Reshaping a minibinder for a MarR family regulator

The target is a MarR family transcriptional regulator from Pseudonocardiaceae. Its binding site is mostly helical, a largely hydrophobic surface with polar and charged residues scattered around it.

Target sequence: MPAHRESLDQQWREHVDRILLNPARLFVMALLVSPDHYRFGYLCECSGVTKPVMARHVRRLRDAGYVETRRGAYQESWVRITALGHQRFDGHMKAINETVTRAREHGRSVRS

Starting binder: SEEERIALLAIAQVFLVEMAKKSPKLFKVAKKLFEQLENYLFDDSDLSFDIDESDKEAVEFKNEFKKKLKEALQ

Predicted complex (target, then binder):
């Protein structure tokens, strides 16, 4: 039996995480995977995104279970990646990197 | 084609994650470039990258982004 590879479009639809396709949410997750938590204000400072806009993105991530939020000492808010969030980020980046690899392989094979 | 669009978006995603680790302060520029790429891919707009040309770091970032996109399109 032939092993049928998914088309690039099918792999994209089935394996990339639509929540993480958004640039702001991807950026937040990329920061959080090491060291795994940041103050909310720091996320806004790094990104240049306003507090209301960042709150909307963090809420979307929290509702998906990818991050959790805590109110810490001195009224500061913290954002921390969850185990699920880390797994979803890693899976998303694996799918993204595979997409890039396949695209480059097709280009080289055609040219060579 | 749809596969070319997907490849470009994937490259932009990789570049964004790399930028987050190296130069988080450039995210605003990266987001603008990303949005302009998305408009090109899913709307009938021309591809253009409009940034502050007096910002040397932003110009270098844009040029590297364009280079990676060109390598993917061939």
């Amino acid at each position: 039996m032939p092993a049928h590879r998914e088309s690039l479009d099918q792999q994209w639809r089935e394996h990339v995480d639509r929540i993480l396709l958004n640039p702001a949410r991807l950026f937040v997750m990329a920061l959080l995977v090491s060291p795994d938590h940041y103050r909310f204000g720091y996320l806004c400072e790094c990104s240049g995104v306003t507090k209301p806009v960042m709150a909307r993105h963090v809420r979307r991530l929290r509702d998906a279970g990818y991050v959790e939020t805590r109110r810490g000492a001195y009224q500061e808010s913290w954002v921390r990646i969850t185990a699920l969030g880390h797994q979803r980020f890693d899976g998303h980046m694996k799918a993204i990197n595979e997409t890039v690899t396949r695209a480059r392989e097709h280009g080289r094979s055609v040219r060579s | 084609s749809e596969e070319e669009r997907i490849a470009l978006l994937a490259i932009a995603q990789v570049f964004l994650v790399e930028m987050a680790k190296k130069s988080p302060k450039l995210f605003k520029v990266a987001k603008k470039l990303f949005e302009q790429l998305e408009n090109y891919l899913f709307d009938d707009s021309d591809l253009s990258f409009d940034i502050d040309e007096s910002d040397k770091e932003a110009v270098e970032f844009k040029n590297e982004f364009k280079k990676k996109l060109k390598e993917a399109l061939q």

The binder has 74 residues, with positions 2 to 21 in its first helix and 24 to 34 in its second. Every structure and binding outcome here is a computer prediction, not a measurement. Each variant is made from the incumbent, the best design so far, and compared with it. Substitutions always refer to the binder.

1. Could you say whether Glu3Asp + Lys25His + Phe27Glu is a favourable change for binding? Prediction: no, strongly unfavourable. Originally, binder Glu3 touches target Leu8, Lys25 grazes target Cys46, and the binder's Phe27 rests against target Pro23, Ala24, Phe27 and Ser47. The variant has no reliable docked arrangement. Putting a charge on that mostly nonpolar patch is a plausible cause, though no substitution is isolated.

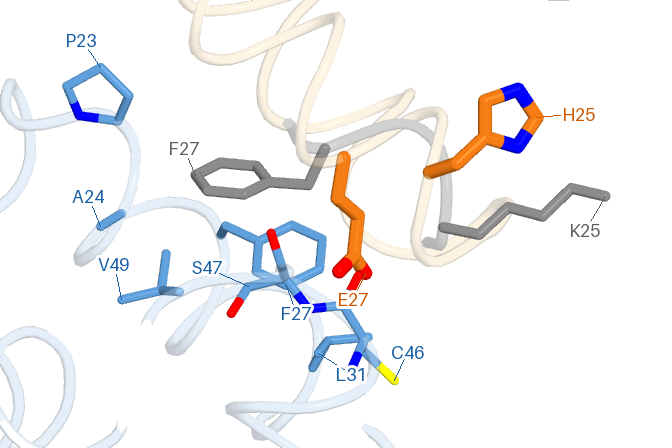
Phe27Glu and Lys25His, laid onto the earlier pose near target Pro23, Phe27 and Cys46, with old side chains gray, new ones orange and target residues blue. Here and below, any dashes link polar atoms that lie close in one sampled model; the discussion ignores those that don't recur across predictions.

2. Good or bad for binding: Val14Ile + Leu16Asn + Lys28His? Prediction: neither, so the incumbent stays. The longer Ile14 reaches target Ile96 and Asn97, which valine only brushes. But Asn16 gives up leucine's contacts with target Pro23 and Leu26, and His28 lets go of target Gly48. Gains and losses may cancel.

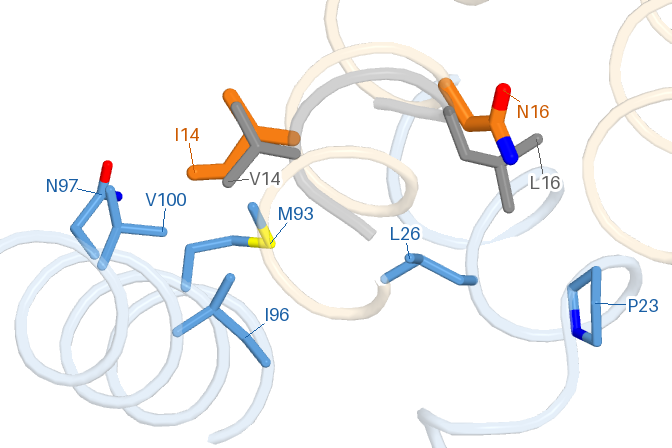
Val14Ile and Leu16Asn, with target Pro23, Leu26, Ile96 and Asn97.

3. Would Glu2Lys hurt how this binder sticks to the target? Prediction: no, it should help, and it becomes the incumbent. Binder Glu2 places a negative charge close to target Asp9, whereas lysine forms a salt bridge with it. Turning repulsion into attraction probably outweighs the new proximity to the positive target Arg13.

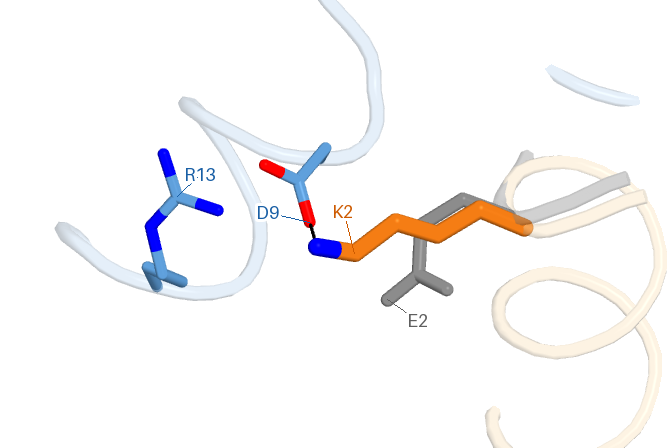
Glu2Lys, with target Asp9 and Arg13.

4. Is Leu16Gly + Lys21Arg a favourable change? Prediction: neutral, and it is set aside. Glycine surrenders target Pro23 and Leu26, while Arg21 reaches target Ala30 from a position that had no stable partner. The binder's Phe27 gains target Val28 and Leu31, but binder Gln13 loses its hydrogen bond to the backbone of target Leu21. This looks like an even exchange.

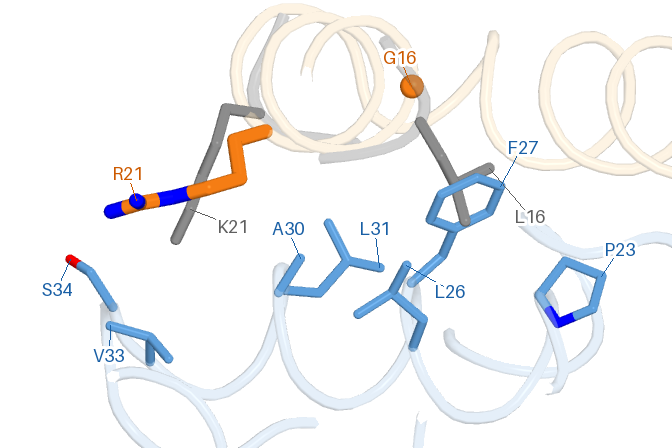
Leu16Gly and Lys21Arg, with target Pro23, Leu26, Phe27 and Ala30.

5. Good or bad for binding: Ala10His + Lys21Arg? Prediction: very bad. Binder Ala10 sits against target Thr99, while Lys21 has no lasting contact, and the variant yields no dependable complex. Since Arg21 was tolerated in the previous pairing, suspicion falls on histidine, whose ring may not fit where a methyl group does.

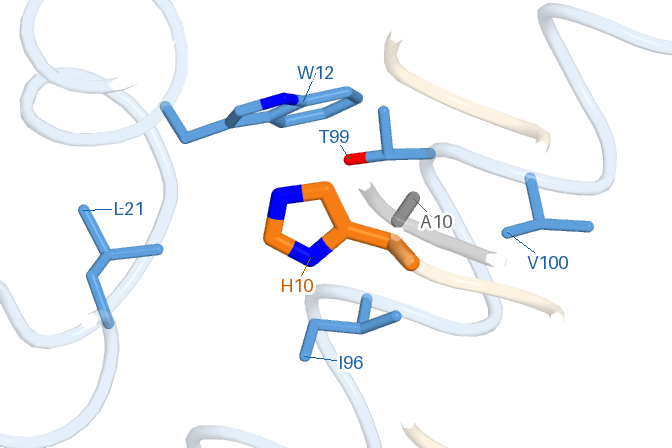
Ala10His, with target Trp12, Ile96 and Thr99.

6. Would Gln13Met + Pro24Leu + Lys68Ser hurt binding? Prediction: yes, it should hurt. Met13 keeps glutamine's packing against target Leu21, Leu26 and Ile96, but loses both hydrogen bonds, to the target's Leu21 backbone and His92. Leu24 retains target Cys46 but loses target Phe27. In the third helix, Ser68 removes a like charge near target Arg104, apparently too little to compensate.

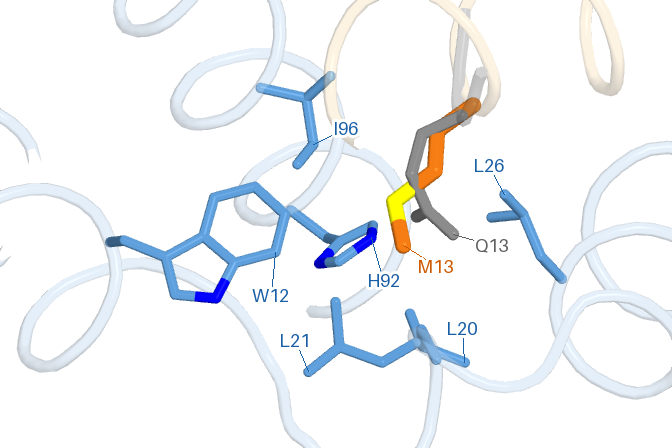
Gln13Met, with target Leu21, Leu26, His92 and Ile96.

7. Could you say whether Val17Met + Lys21Leu favours binding? Prediction: no, it is strongly unfavourable. Binder Val17 nestles among target Leu26, Ala30, Phe89 and Met93, whereas Lys21 has no regular partner. No convincing pose survives the change. The longer methionine may overfill that hydrophobic hollow, although Leu21 in the binder could also contribute.

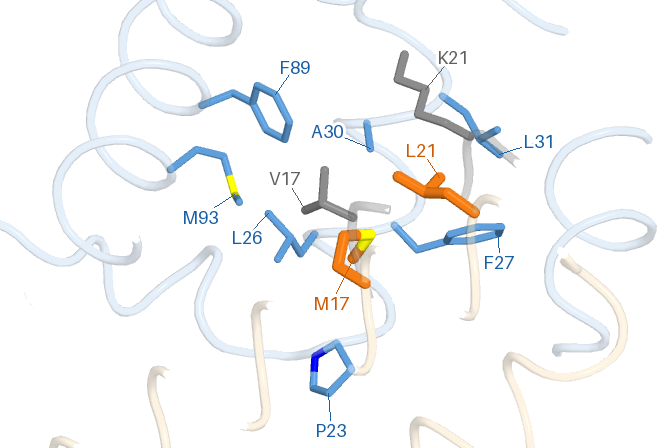
Val17Met and Lys21Leu, with target Leu26, Ala30, Phe89 and Met93.

8. Good or bad for binding: Glu3Asp + Ile6Ala + Val14Gln? Prediction: good, and all three are carried forward. Asp3 keeps the contact with target Leu8 and adds hydrogen bonds to the backbone of target Leu8 and Asp9. Ala6 leaves target Asp9 but still meets target Trp12. Gln14, replacing a loosely engaged valine, hydrogen-bonds to target Asn97 and lies against target Val100. The new bonds may outweigh the loss of binder Lys2's salt bridge, but the credit cannot be divided.

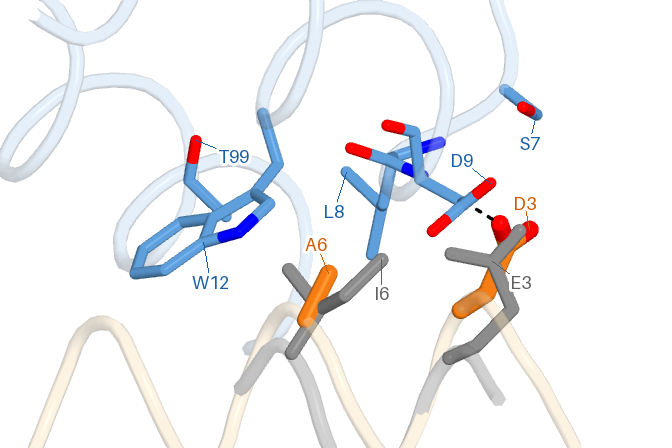
Ile6Ala and Glu3Asp, with target Leu8, Asp9 and Trp12.

9. Would Leu9Lys + Ala10Gln weaken the binder's hold? Prediction: yes, severely. In the incumbent both residues touch target Trp12, and Ala10 also meets target Ile96 and Thr99. The variant cannot be placed with confidence. Lysine brings charge to a hydrophobic contact and glutamine adds bulk in a close fit, so either could be responsible.

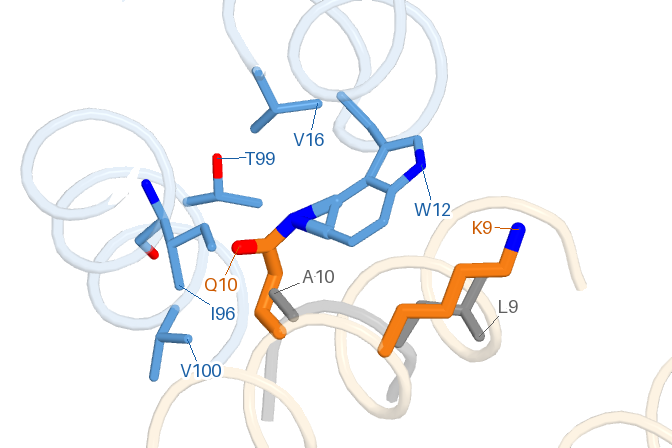
Leu9Lys and Ala10Gln, with target Trp12, Ile96 and Thr99.

10. Is Lys2Arg + Leu9Phe + Phe34Asn favourable for binding? Prediction: no, markedly unfavourable. Arg2 still touches target Asp9 but approaches the like charge of target Arg13. Phe9 keeps target Trp12 and adds target Leu21, and Asn34 remains against target Pro23. Elsewhere, binder Met19 loses target Phe27. These modest shifts do not explain so large a drop.

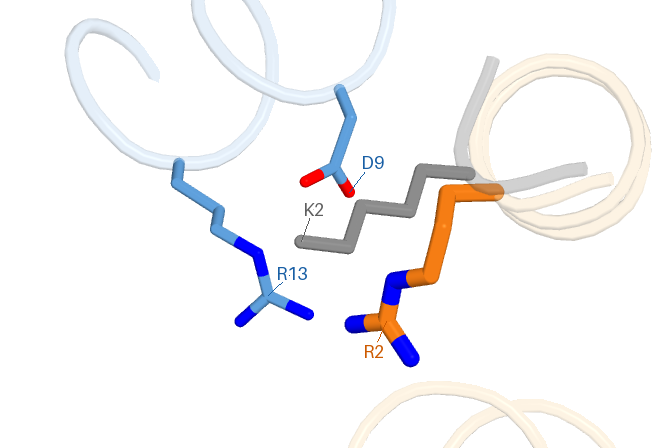
Lys2Arg, with target Asp9 and Arg13.

11. Good or bad for binding: Lys28Arg + Asp44Gly? Prediction: neither, and the incumbent stands. Binder Lys28 leans on target Gly48, and arginine makes a hydrogen bond to that loop residue's backbone. Position 44, in a binder loop, makes no consistent contact either way. An extra hydrogen bond need not improve the prediction.

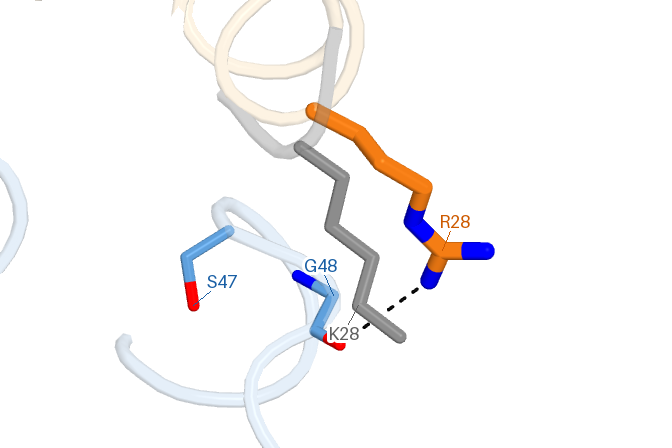
Lys28Arg, with target Ser47 and Gly48.

12. Would Lys28Arg alone hurt binding? Prediction: no, likely no real effect, and it is not adopted. This time arginine only skims target Ser47 and Gly48, without the hydrogen bond. The two long, positive side chains seem interchangeable here.

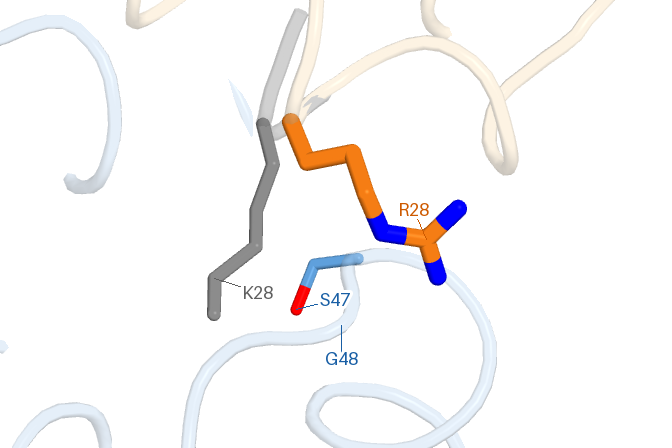
Lys28Arg as a single substitution, with target Ser47 and Gly48.

13. Could you say whether Ala10Leu + Gln14Asn is a favourable change? Prediction: no, strongly unfavourable. No trustworthy pose emerges. Leucine must fit where alanine meets target Trp12, Ile96 and Thr99, and the shorter asparagine may miss glutamine's bond to target Asn97. Larger residues at position 10 have now fared badly whether polar or nonpolar, suggesting a size limit, although each came with another substitution.

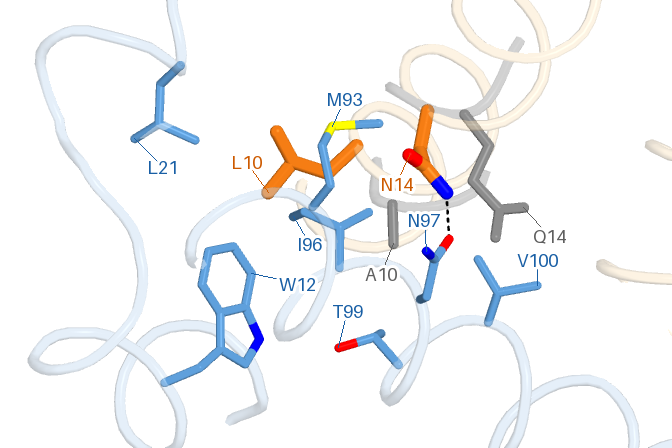
Ala10Leu and Gln14Asn, with target Trp12, Ile96, Asn97 and Thr99.

14. Good or bad for binding: Ile11Thr + Lys28Arg? Prediction: good, and the pair enters the incumbent. Since Lys28Arg alone was neutral, and again only brushes target Ser47 and Gly48, the gain points to Ile11Thr. Yet threonine makes less contact with target Val100 than isoleucine does. A smaller, more polar residue may suit this spot, but the contacts do not show why.

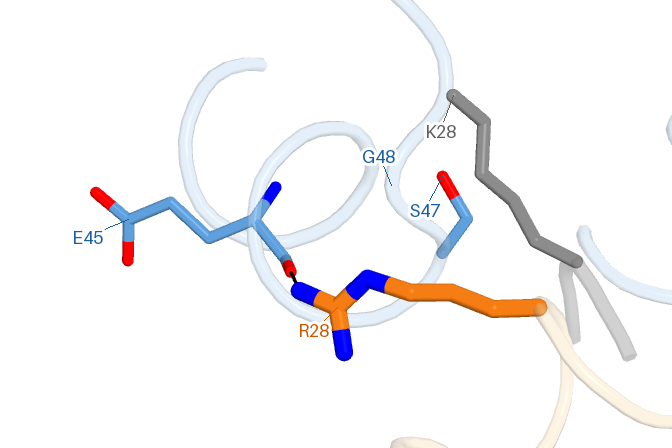
Lys28Arg, with target Glu45, Ser47 and Gly48.

15. Would Glu4Asp + Lys31Met hurt how the binder sticks? Prediction: yes, it should. Position 4 has no steady partner before or after. Met31 reaches target Pro23 and Ala24, where lysine had no firm contact, but binder Leu16 and Met19 lose target Phe27, and binder Pro24 loses target Leu31. The local gain may come at the expense of packing elsewhere.

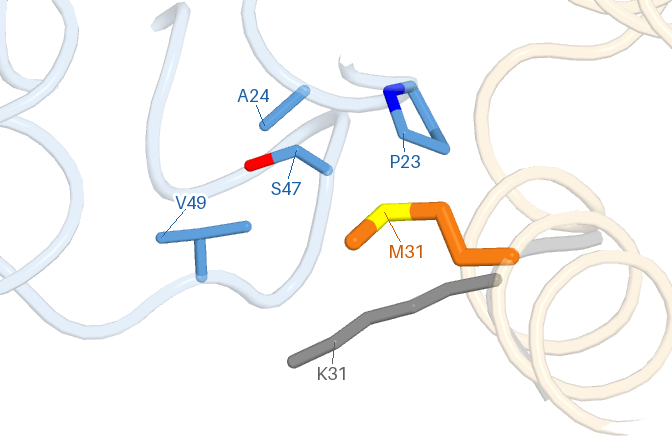
Lys31Met, with target Pro23 and Ala24.

16. Is Thr11Trp + Phe34Tyr + Gln74Ala a favourable change? Prediction: no, unfavourable. Despite its bulk, Trp11 only grazes target Val100, as threonine does. Tyr34 keeps target Pro23, and the binder's terminal residue trades a faint touch of target Gly107 for one of target Arg111. Binder Leu16 and Met19 again lose target Phe27, which may contribute to the decline.

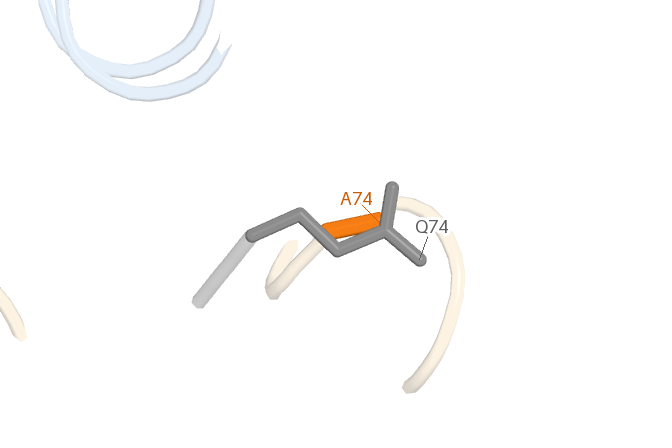
Gln74Ala, with no target residue close enough to be drawn.

17. Good or bad for binding on the present incumbent: Leu16Gly + Lys21Arg? Prediction: bad. Gly16 gives up leucine's packing with target Pro23, Leu26 and Phe27, while the formerly unengaged position 21 now hydrogen-bonds to the backbone of target Ala30. Binder Val17 gains target Phe27 but loses target Phe89, and binder Gln13 loses packing with target Leu21. This pair was neutral earlier, so its effect seems to depend on the surrounding sequence.

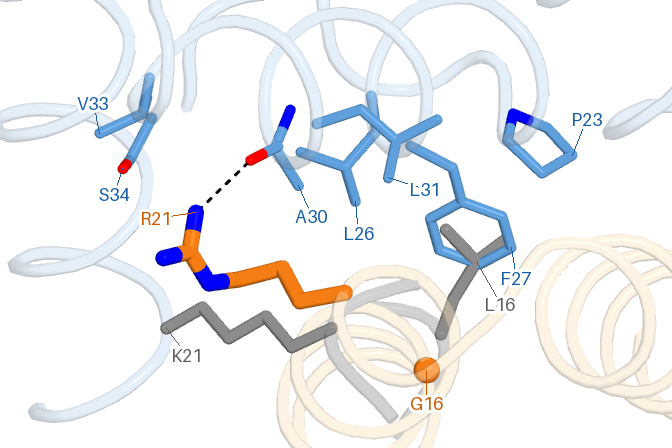
Leu16Gly and Lys21Arg, with target Pro23, Leu26, Phe27 and Ala30.

18. Would Leu16Gly + Phe34His hurt binding? Prediction: no, it should help, and both are kept. Gly16 again sheds leucine's contacts, and His34 holds phenylalanine's place against target Pro23. Binder Val17 exchanges target Phe89 for Phe27, binder Pro24 exchanges target Phe27 for Tyr42, and the binder's Phe27 gains target Val28. Removing leucine may let the helices settle differently, but glycine brought no gain alongside Arg21, so neither substitution earns sole credit.

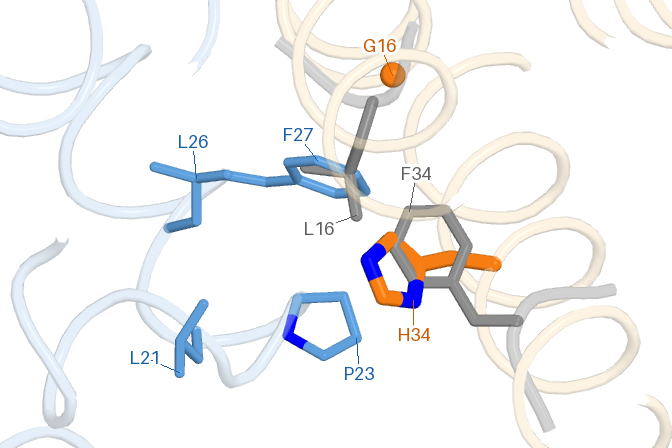
Leu16Gly and Phe34His, with target Pro23, Leu26 and Phe27.

This variant is the best overall, with a confidently modelled interface and predicted binding far better than the starting design's. It carries Glu2Lys + Glu3Asp + Ile6Ala + Ile11Thr + Val14Gln + Leu16Gly + Lys28Arg + Phe34His.

Final binder: SKDERAALLATAQQFGVEMAKKSPKLFRVAKKLHEQLENYLFDDSDLSFDIDESDKEAVEFKNEFKKKLKEALQ

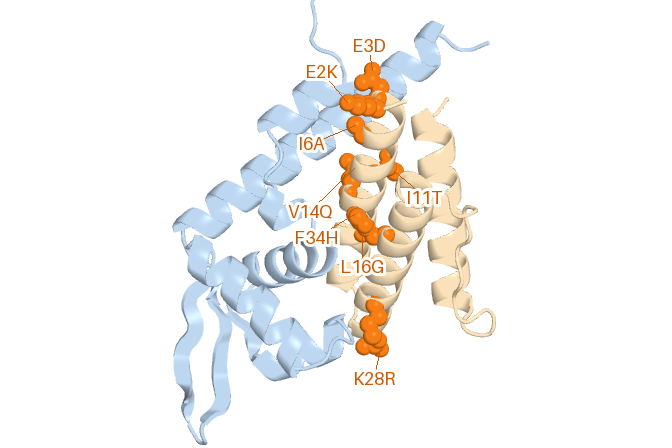
The whole final complex, with the target pale blue, the binder pale orange and side chains that differ from the start as orange spheres.

What, then, does this target want? The predictions favour a closely fitted hydrophobic core. Binder Ala6 and Leu9 cover target Trp12, and a small Ala10 meets target Ile96 and Thr99. A compact Val17 sits among target Leu26, Phe27, Ala30 and Met93. On the second helix, Pro24 meets target Tyr42 and Cys46, and the binder's aromatic Phe27 lies against target Phe27, Val28 and Leu31.

Around that core, they favour well-placed polar groups: binder Lys2 beside target Asp9, Asp3 bonding to the target's Leu8 and Asp9 backbone, Gln13 to target Leu21 and His92, and Gln14 to target Asn97. Threonine is preferred to isoleucine at binder position 11, lysine or arginine serves at 28, and Gly16 is favoured in company with His34.

The predictions argue against a negative charge at binder position 2 and, less certainly because substitutions came in groups, against bulk at 10 or 17, charge at 9 or 27, and losing the hydrogen bonds at 13.